# Mutating a minibinder against hydroxyisourate hydrolase

The site on *Actinocorallia* hydroxyisourate hydrolase poses a mixed chemical problem. A β-strand offers backbone groups for hydrogen bonding, amid aliphatic, aromatic and charged side chains that a partner must also accommodate. The starting design, a 77-residue minibinder, pairs its first strand with this target strand, while its second strand and a helix meet the surrounding surface.

Target sequence: MSLTLRVVDSVRGRPAAELPVRLDRYDGNTWQAVDEGVTGGAGELAFAVAEAGLYRARAAIGQYFTTKFPEIQIIFEFTPGDRVELQVTPAGYSACLVTP

Starting binder sequence: SAYSTLHYAIEVILEDRKGNRLTLRVDSTYRYNKKTGKFTARIKASFSPGLSERLIRAALESVREDYERAERILKAQ

Co-folded model of the target and the binder:
Amino acid sequence: MSLTLRVVDSVRGRPAAELPVRLDRYDGNTWQAVDEGVTGGAGELAFAVAEAGLYRARAAIGQYFTTKFPEIQIIFEFTPGDRVELQVTPAGYSACLVTP
Amino acid sequence: SAYSTLHYAIEVILEDRKGNRLTLRVDSTYRYNKKTGKFTARIKASFSPGLSERLIRAALESVREDYERAERILKAQ
């Protein structure tokens, strides 16, 4: 089972490759680190996650764009099989959770 | 300019079982003036009604983490 993330660079119309992402899970009180990685050439990243729960993906867009934002954080309820799609620009982002 | 600035954005994306999207967005701006030593934060939040307490607490914990991190980063310059 995995949590997959796909990131698109909406400025250039192509995958956002080499974007660092950290994944955390909320334990009811604090955020607990689960995993981290860097998107590949297709803008994809998969985390080995078996449990449903409340997760946070922190994408370091400041390392990808020249922007005022060092990172953006997407919080979502994960069910195994879901994936996250993220579109980024220097000024903004959009995200959706995709269920099978 | 004597200011150093950090911006953070948090977005919560949920879809309930009826297909309704529940959202929460927090935009934060943290500034430090190295001439006066003043650290300030401007935090704006908007959210759908019906968000659970658990979700709101999780988002607020992210804001707390961002605040502490921004203060450390900006004051260390």

All structures, and whether each change helps or hinders binding, are computed predictions that no experiment has checked. Each mutant is compared with the baseline, the best design up to that point.

## 1. E11F/S62I/R69Q

In the binder's first strand, Glu11 forms backbone hydrogen bonds with target Gln73 and Ile75 and lies against Tyr93. In the helix, Ser62 hydrogen-bonds to target Trp31, Arg56 and Gln73, and Arg69 forms a salt bridge with target Glu71.

The mutant ranks far worse. Phe11 touches Tyr93 but loses the backbone pairing, Ile62 trades hydrogen bonds for packing, and Gln69 makes no lasting contact. Disrupted strand pairing and the lost serine bonds are plausible causes, although neither is isolated.

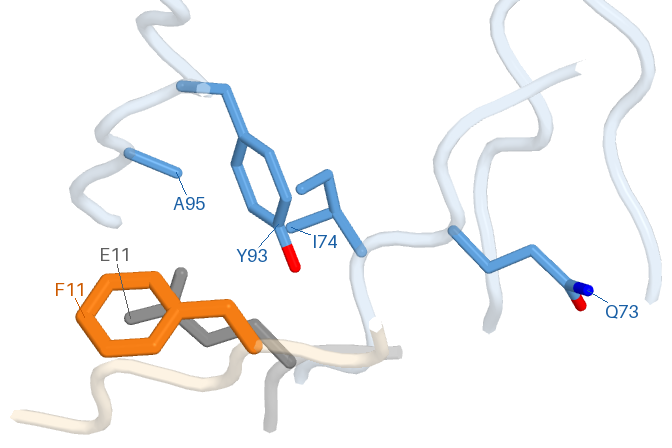
E11F beside target Gln73, Ile74, Tyr93 and Ala95, with the old side chain gray, the new one orange and target residues blue. Throughout, dashed lines are the polar contacts of just the one model drawn; the text counts only contacts that most of the models share.

## 2. Y8H/V12M/L14N

Along the first strand, Tyr8 rests on target Pro70 and Glu71, Val12 on target Ile75, and Leu14 on target Glu77.

The ranking hardly moves, and the starting design remains the baseline. His8 keeps only Pro70, Met12 still meets Ile75, and Asn14 adds a hydrogen bond to the Glu77 backbone. Small gains and losses may cancel.

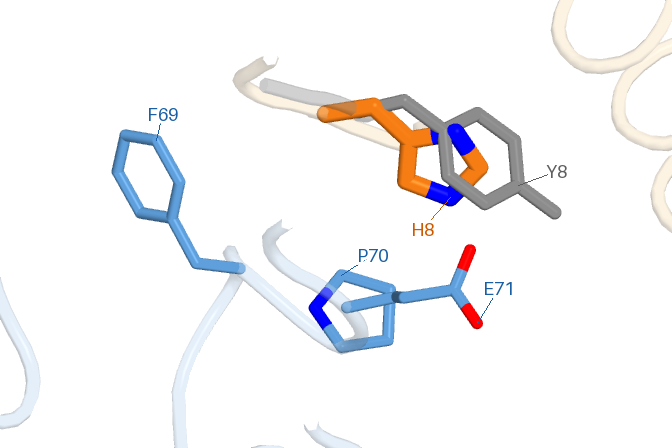
Y8H with target Phe69, Pro70 and Glu71.

## 3. A9D/R21E

Binder Ala9 pairs with the backbone of target Gln73 and contacts Phe69 and Tyr93. Arg21, in the second strand, grazes target Cys96.

This mutant ranks about level with the baseline and is not kept. Asp9 preserves the alanine's contacts, Glu21 has no stable partner, and contacts elsewhere with target Tyr93, Leu54 and Gly28 lapse. Intact backbone pairing may explain why the charge is tolerated.

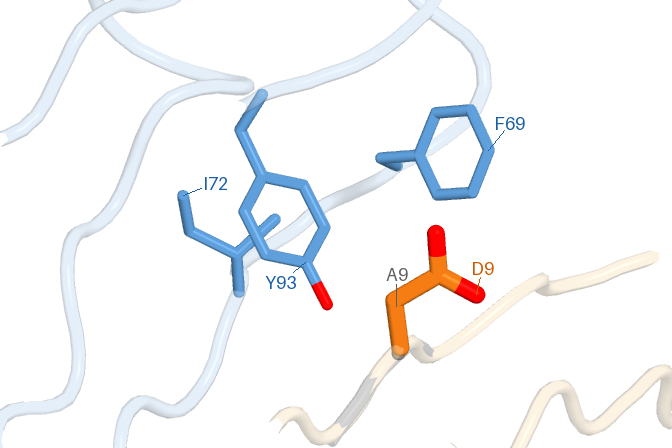
A9D among target Phe69, Ile72 and Tyr93.

## 4. L6Y/E65D/R69L

Leu6, early in the first strand, sits on target Pro70. Helix residues Glu65 and Arg69 form salt bridges with target Arg56 and Glu71, respectively.

The combination ranks far worse. Tyr6 and Asp65 keep their partners, but Leu69 cannot form a salt bridge, and binder Ile13 loses target Ile74 and Cys96. The lost charge pair or a shift in strand packing could contribute, though the three mutations cannot be separated.

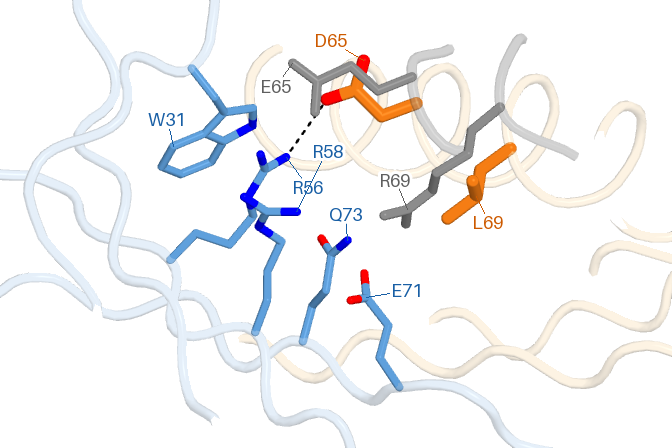
E65D/R69L near target Trp31, Arg56, Arg58, Glu71 and Gln73.

## 5. H7L/A9G/V12L

All three positions lie in the first strand. His7 contacts target Lys68 and Phe69, the Ala9 methyl group meets target Phe69 and Tyr93, and Val12 touches target Ile75.

The mutant ranks better and becomes the baseline. Leu7 adds a backbone hydrogen bond with Lys68, Gly9 retains only its pairing with target Gln73, and Leu12 stays on Ile75. Binder Ile10 and Arg25 gain hydrogen bonds to Tyr93. Removing the methyl may let the strand settle and pair over a longer stretch, but the gain belongs to the whole set.

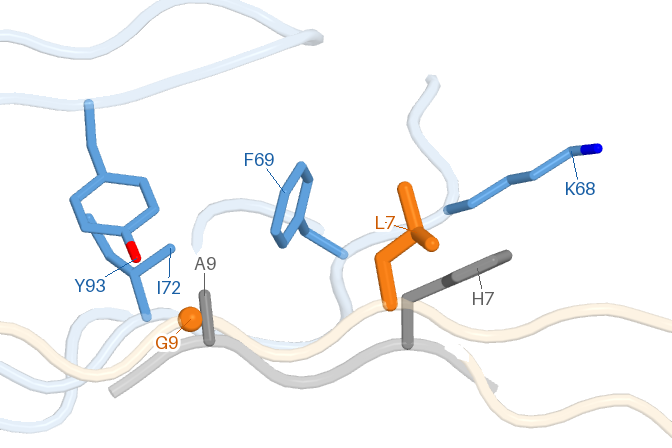
H7L/A9G with target Lys68, Phe69, Ile72 and Tyr93.

## 6. E11I/I13L/E15R

Binder Glu11 pairs with the backbone of target Gln73 and Ile75. Further along the strand, Ile13 pairs with target Ile75 and contacts Ala95, Cys96 and Leu97, while Glu15 brushes target Thr99.

These mutations rank better together and are carried forward. The pairing survives, Ile11 adds packing against target Ile74 and Tyr93, and Leu13 also reaches Ile74. Arg15 remains peripheral. Fuller burial of this nonpolar patch, with a carboxylate no longer beside it, is the likely benefit.

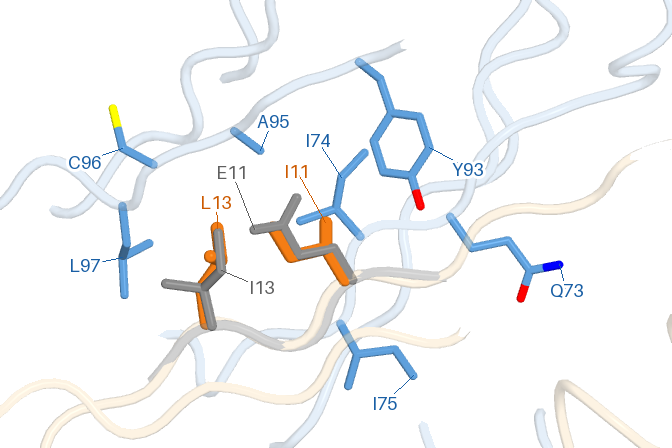
E11I/I13L with target Ile74, Tyr93, Ala95, Cys96 and Leu97.

## 7. I10V/L55N

Binder Ile10 lies against target Gln73 and Ile75, and its backbone hydrogen-bonds to Tyr93. Helix residue Leu55 contacts target Leu54.

The pair ranks better, giving a new baseline. Val10 keeps only Gln73, and Asn55 scarcely reaches Leu54. Elsewhere, binder Leu14 gains target Phe76, and binder Ser62 adds a backbone hydrogen bond to Gln73. The local losses do not explain the result, although a small repositioning of the binder might.

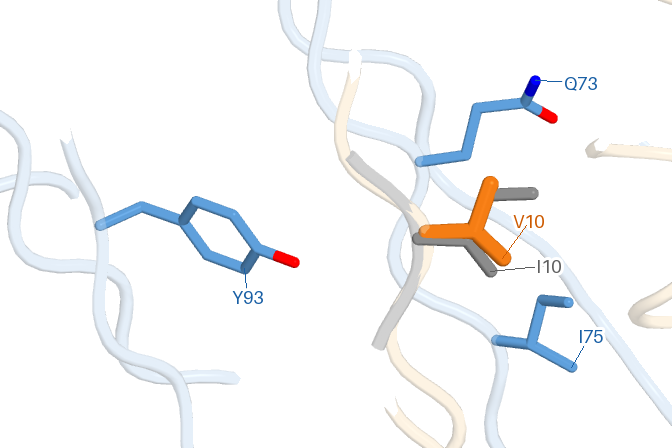
I10V beside target Gln73, Ile75 and Tyr93.

## 8. Y8F/D66N

Binder Tyr8 covers target Pro70 and Glu71. In the helix, Asp66 hydrogen-bonds to target Gln73 and sits near the like charge of Glu71.

The rank is essentially unchanged, so the baseline stands. Phe8 keeps the packing and Asn66 the hydrogen bond. The tyrosine hydroxyl appears dispensable here, and removing the charge repulsion brings no evident benefit.

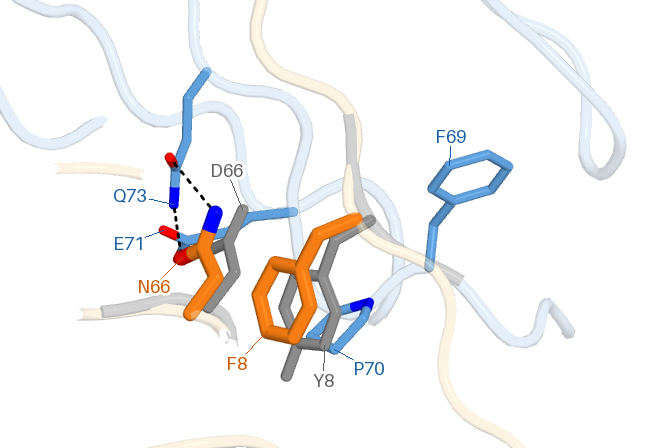
Y8F/D66N with target Phe69, Pro70, Glu71 and Gln73.

## 9. L7G/I11S/L12G

In the first strand, the Leu7 side chain meets target Phe69, Ile11 meets target Ile74, Tyr93 and Ala95, and Leu12 meets target Ile75.

The mutant ranks worse. Gly7 and Ser11 keep their backbone hydrogen bonds, but the packing on Phe69 is gone, Ser11 lies only against Tyr93, and Gly12 hardly reaches Ile75. Strand pairing apparently needs support from nonpolar side chains, and the added glycines may also loosen the strand.

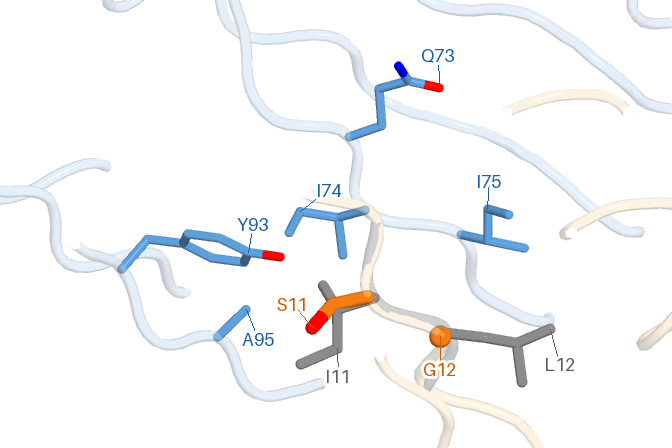
I11S/L12G with target Gln73, Ile74, Ile75, Tyr93 and Ala95.

## 10. V26I/D66N

Second-strand Val26 makes glancing contact with target Tyr93, and binder Asp66 bonds to target Gln73 near Glu71.

No appreciable change in rank follows, and neither mutation is kept. Ile26 remains marginal, Asn66 preserves the hydrogen bond, and binder Asp27 gains packing on Tyr93. An amide seems to serve about as well as a carboxylate at position 66.

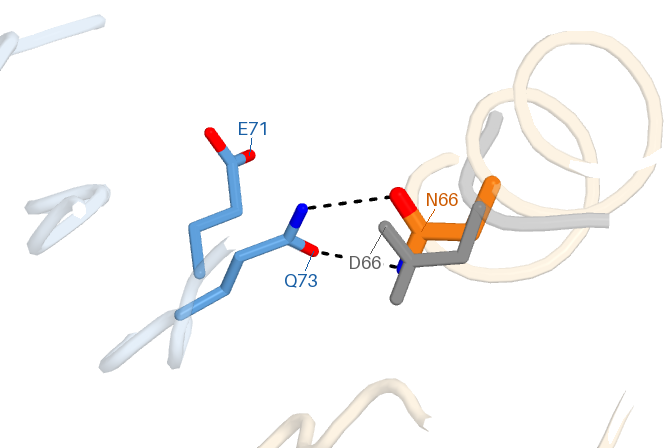
D66N beside target Glu71 and Gln73.

## 11. L12V/R21P/D66N

Binder Leu12 rests on target Ile75, Arg21 skims target Cys96 and Leu97, and Asp66 hydrogen-bonds to target Gln73.

The mutant ranks on a par with the baseline, which is retained. Val12 and Asn66 keep those partners, while Pro21 has none. Binder Arg54 gains a salt bridge with target Glu77, possibly offsetting the loss of bonds between binder Ser62 and Gln73.

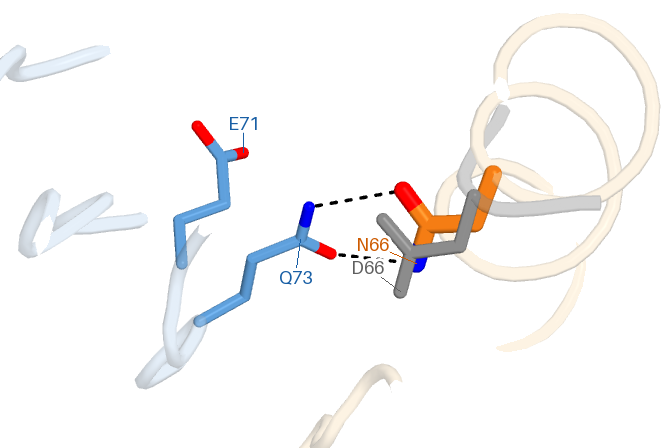
D66N with target Glu71 and Gln73.

## 12. Y8F/L12V

These first-strand mutations replace Tyr8, which contacts target Pro70 and Glu71, and Leu12, which contacts target Ile75.

Together they rank worse. Phe8 keeps Pro70 but loses Glu71, and Val12 still touches Ile75. Each mutation has appeared in a neutral mutant, so small packing losses may add up, or the accompanying mutations may have masked a cost. The contacts do not settle which.

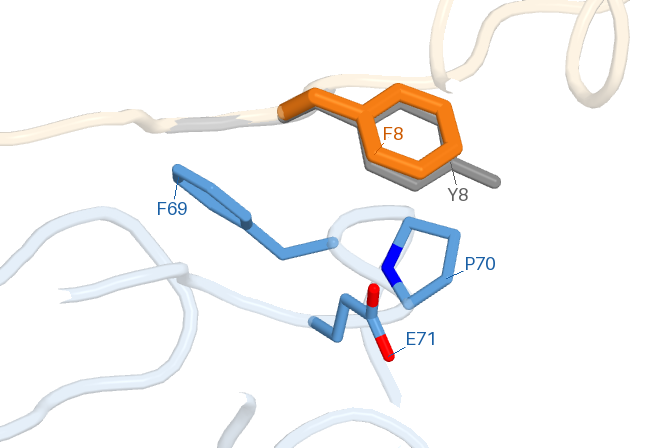
Y8F near target Phe69, Pro70 and Glu71.

## 13. L6M/L12Y/D27T

In the baseline, Leu6 contacts target Lys68 and Pro70, Leu12 lies on target Ile75, and second-strand Asp27 hydrogen-bonds to target Tyr93.

This set ranks far worse. Met6 loses Lys68, Thr27 loses the hydrogen bond, and Tyr12 stays against Ile75. An aromatic ring may fit poorly at position 12, although either of the other mutations could also be costly.

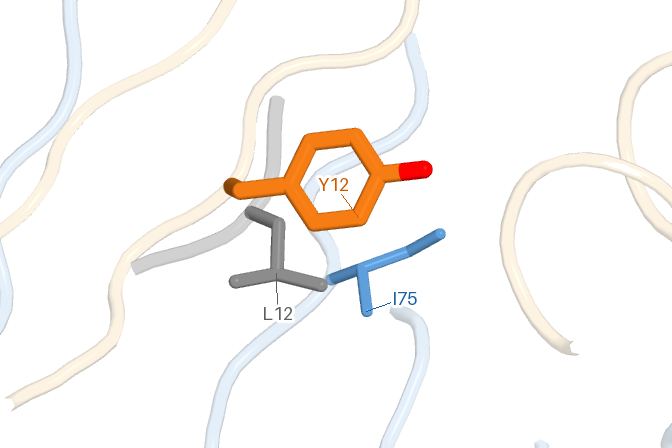
L12Y beside target Ile75.

## 14. L6Y/I11T/R25S

Binder Leu6 touches target Lys68 and Pro70, and Ile11 covers target Ile74, Tyr93 and Ala95. Second-strand Arg25 lies against Tyr93 and hydrogen-bonds to its backbone and side chain.

The mutant ranks far worse than the baseline. Tyr6 keeps only Pro70, Thr11 gains a hydrogen bond to Tyr93 but gives up Ile74 and Ala95, and Ser25 makes no persistent contact. The new polar bond probably cannot repay the lost nonpolar packing and arginine contacts.

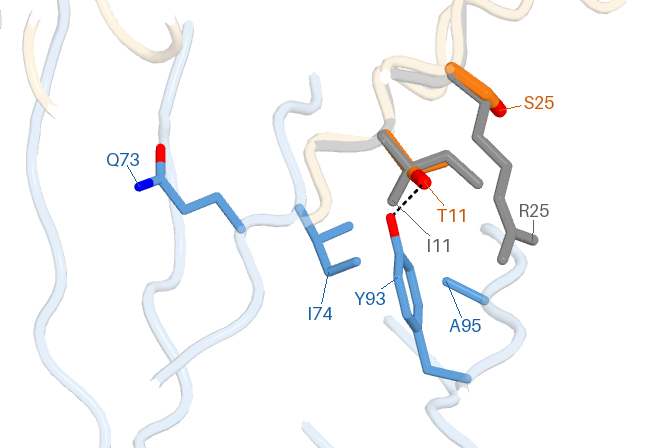
I11T/R25S with target Gln73, Ile74, Tyr93 and Ala95.

## 15. L12F/R57T

Binder Leu12 contacts target Ile75, whereas helix residue Arg57 only brushes target Tyr26 and Gly28.

A far worse rank results. Phe12 remains on Ile75 and Thr57 remains marginal, but binder Leu14 loses target Phe76 and binder Arg25 loses a hydrogen bond to target Tyr93. Since Arg57 makes so little contact, the ring at position 12 is the likelier cause, consistent with mutant 13.

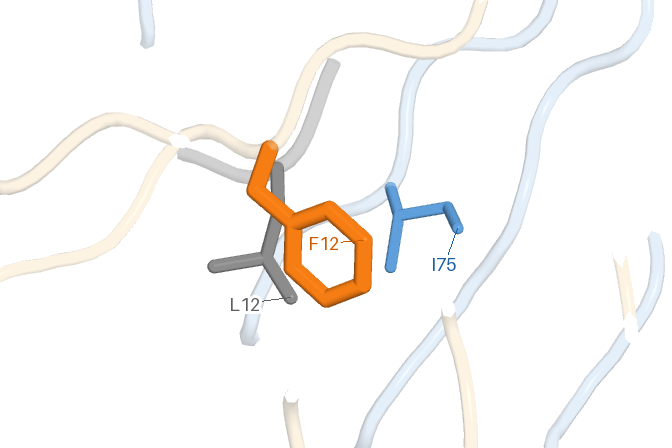
L12F beside target Ile75.

## 16. L7H/V10I/L13N

Along the first strand, the Leu7 side chain contacts target Phe69, Val10 contacts target Gln73, and Leu13 nestles among target Ile74, Ala95, Cys96 and Leu97.

The combination ranks worse. His7 and Ile10, both starting residues, keep those contacts. Asn13 hydrogen-bonds to the Ala95 backbone but loses the leucine's packing, and binder Ile11 loses Ile74. A polar amide on this hydrophobic patch is the probable liability, though the reversions may contribute.

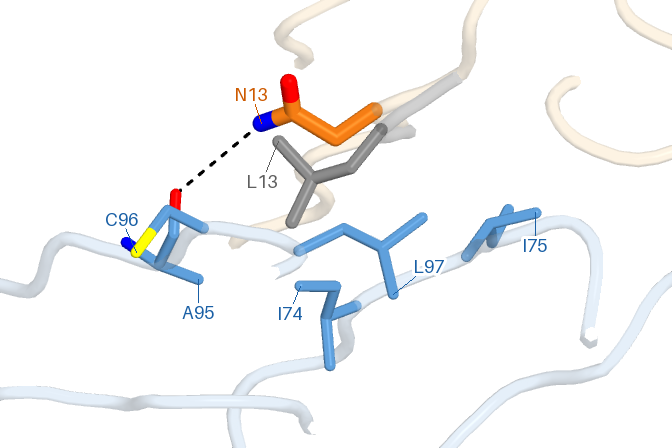
L13N among target Ile74, Ile75, Ala95, Cys96 and Leu97.

## 17. I11L/E61H

Binder Ile11 lies over target Ile74, Tyr93 and Ala95, and helix residue Glu61 rests on target Trp31.

The mutant ranks about the same and is not adopted. Leu11 reproduces the isoleucine's packing and backbone pairing, while His61 touches target Thr30 as well as Trp31. Position 11 seems to call for an aliphatic group of this size, with either branching pattern.

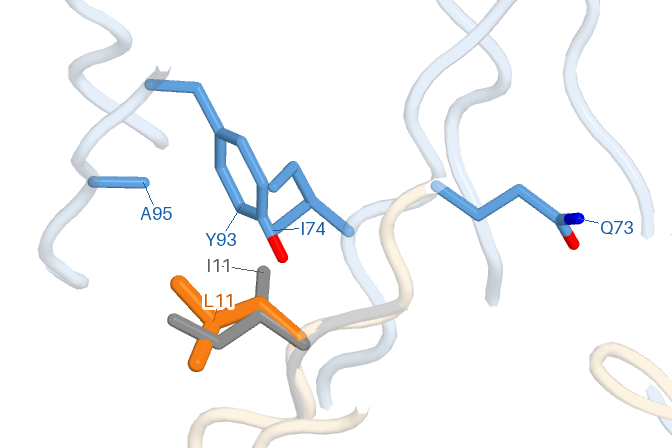
I11L with target Gln73, Ile74, Tyr93 and Ala95.

## 18. L7F/Y8F/R69T

Binder Leu7 pairs with target Lys68 and touches Phe69, Tyr8 covers target Pro70 and Glu71, and helix residue Arg69 forms a salt bridge with Glu71.

The rank holds roughly steady, leaving the baseline in place. Both phenylalanines preserve the contacts, and Phe7 adds packing on Lys68, but Thr69 has no stable partner. The salt bridge appears dispensable here, so its loss alone is a doubtful explanation for mutants 1 and 4.

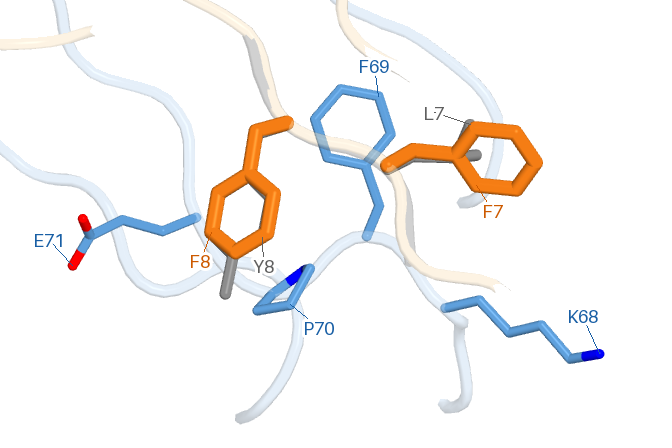
L7F/Y8F with target Lys68, Phe69, Pro70 and Glu71.

## 19. L12M/R25F/V26Q

Binder Leu12 sits on target Ile75. In the second strand, Arg25 both packs against and hydrogen-bonds to target Tyr93, which Val26 only grazes.

This mutant ranks worse. Met12 keeps Ile75 and Gln26 stays peripheral, but Phe25 makes no lasting contact, and binder Ile11 loses target Ile74. Because methionine at position 12 is tolerated in mutant 2, the arginine's lost hold on Tyr93 is the more likely cause.

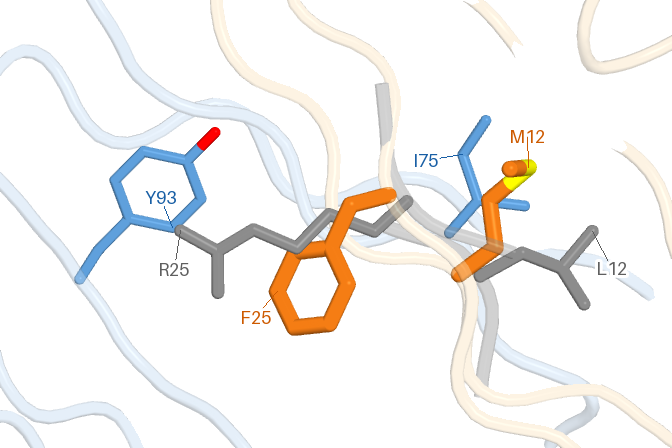
L12M/R25F with target Ile75 and Tyr93.

## The final design and what the target favors

The best design is mutant 7, which accumulates H7L/A9G/I10V/E11I/V12L/I13L/E15R/L55N. It ranks far better than the starting design, and its interface is predicted with confidence.

Final binder sequence: SAYSTLLYGVILLLRDRKGNRLTLRVDSTYRYNKKTGKFTARIKASFSPGLSERNIRAALESVREDYERAERILKAQ

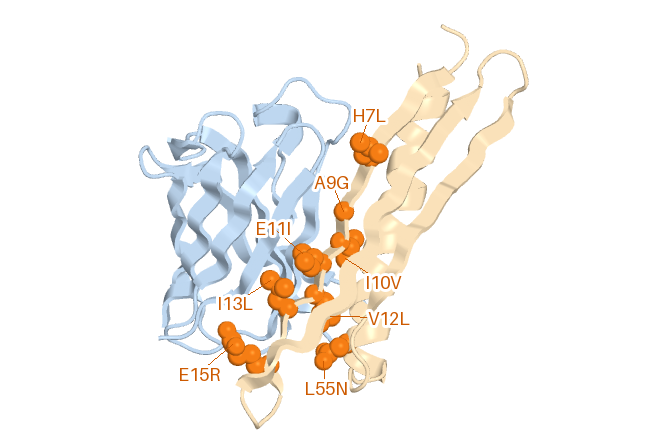
The final complex, with the target pale blue, the binder pale orange and side chains that differ from the start shown as orange spheres.

The predictions favor a binder strand whose backbone pairs with target Lys68, Gln73 and Ile75 through positions 7, 9, 11 and 13. Isoleucine or leucine at position 11 and leucine at 13 cover the target's nonpolar patch of Ile74, Tyr93, Ala95, Cys96 and Leu97. Leucine at 12 suits target Ile75, and leucine or phenylalanine at 7 suits target Phe69. Glycine at 9 and valine at 10 accompany better ranks, though neither is tested alone.

Around this strand, the favored design keeps Leu6 on target Lys68 and Pro70, and Arg25 on target Tyr93. Its helix sets Ala58 against target Tyr26 and Trp31, the Ser62 hydroxyl among target Trp31, Arg56 and Gln73, and Glu65 opposite Arg56. Charge at binder positions 66 and 69 appears less important.

The predictions disfavor aromatic rings at positions 11 and 12, glycine at 12, polar side chains at 11 and 13, and replacement of binder Leu6, Arg25 or Ser62. Each of these preferences is inferred from mutants carrying several changes, and the best supported is for medium-sized aliphatic side chains along a well-paired strand.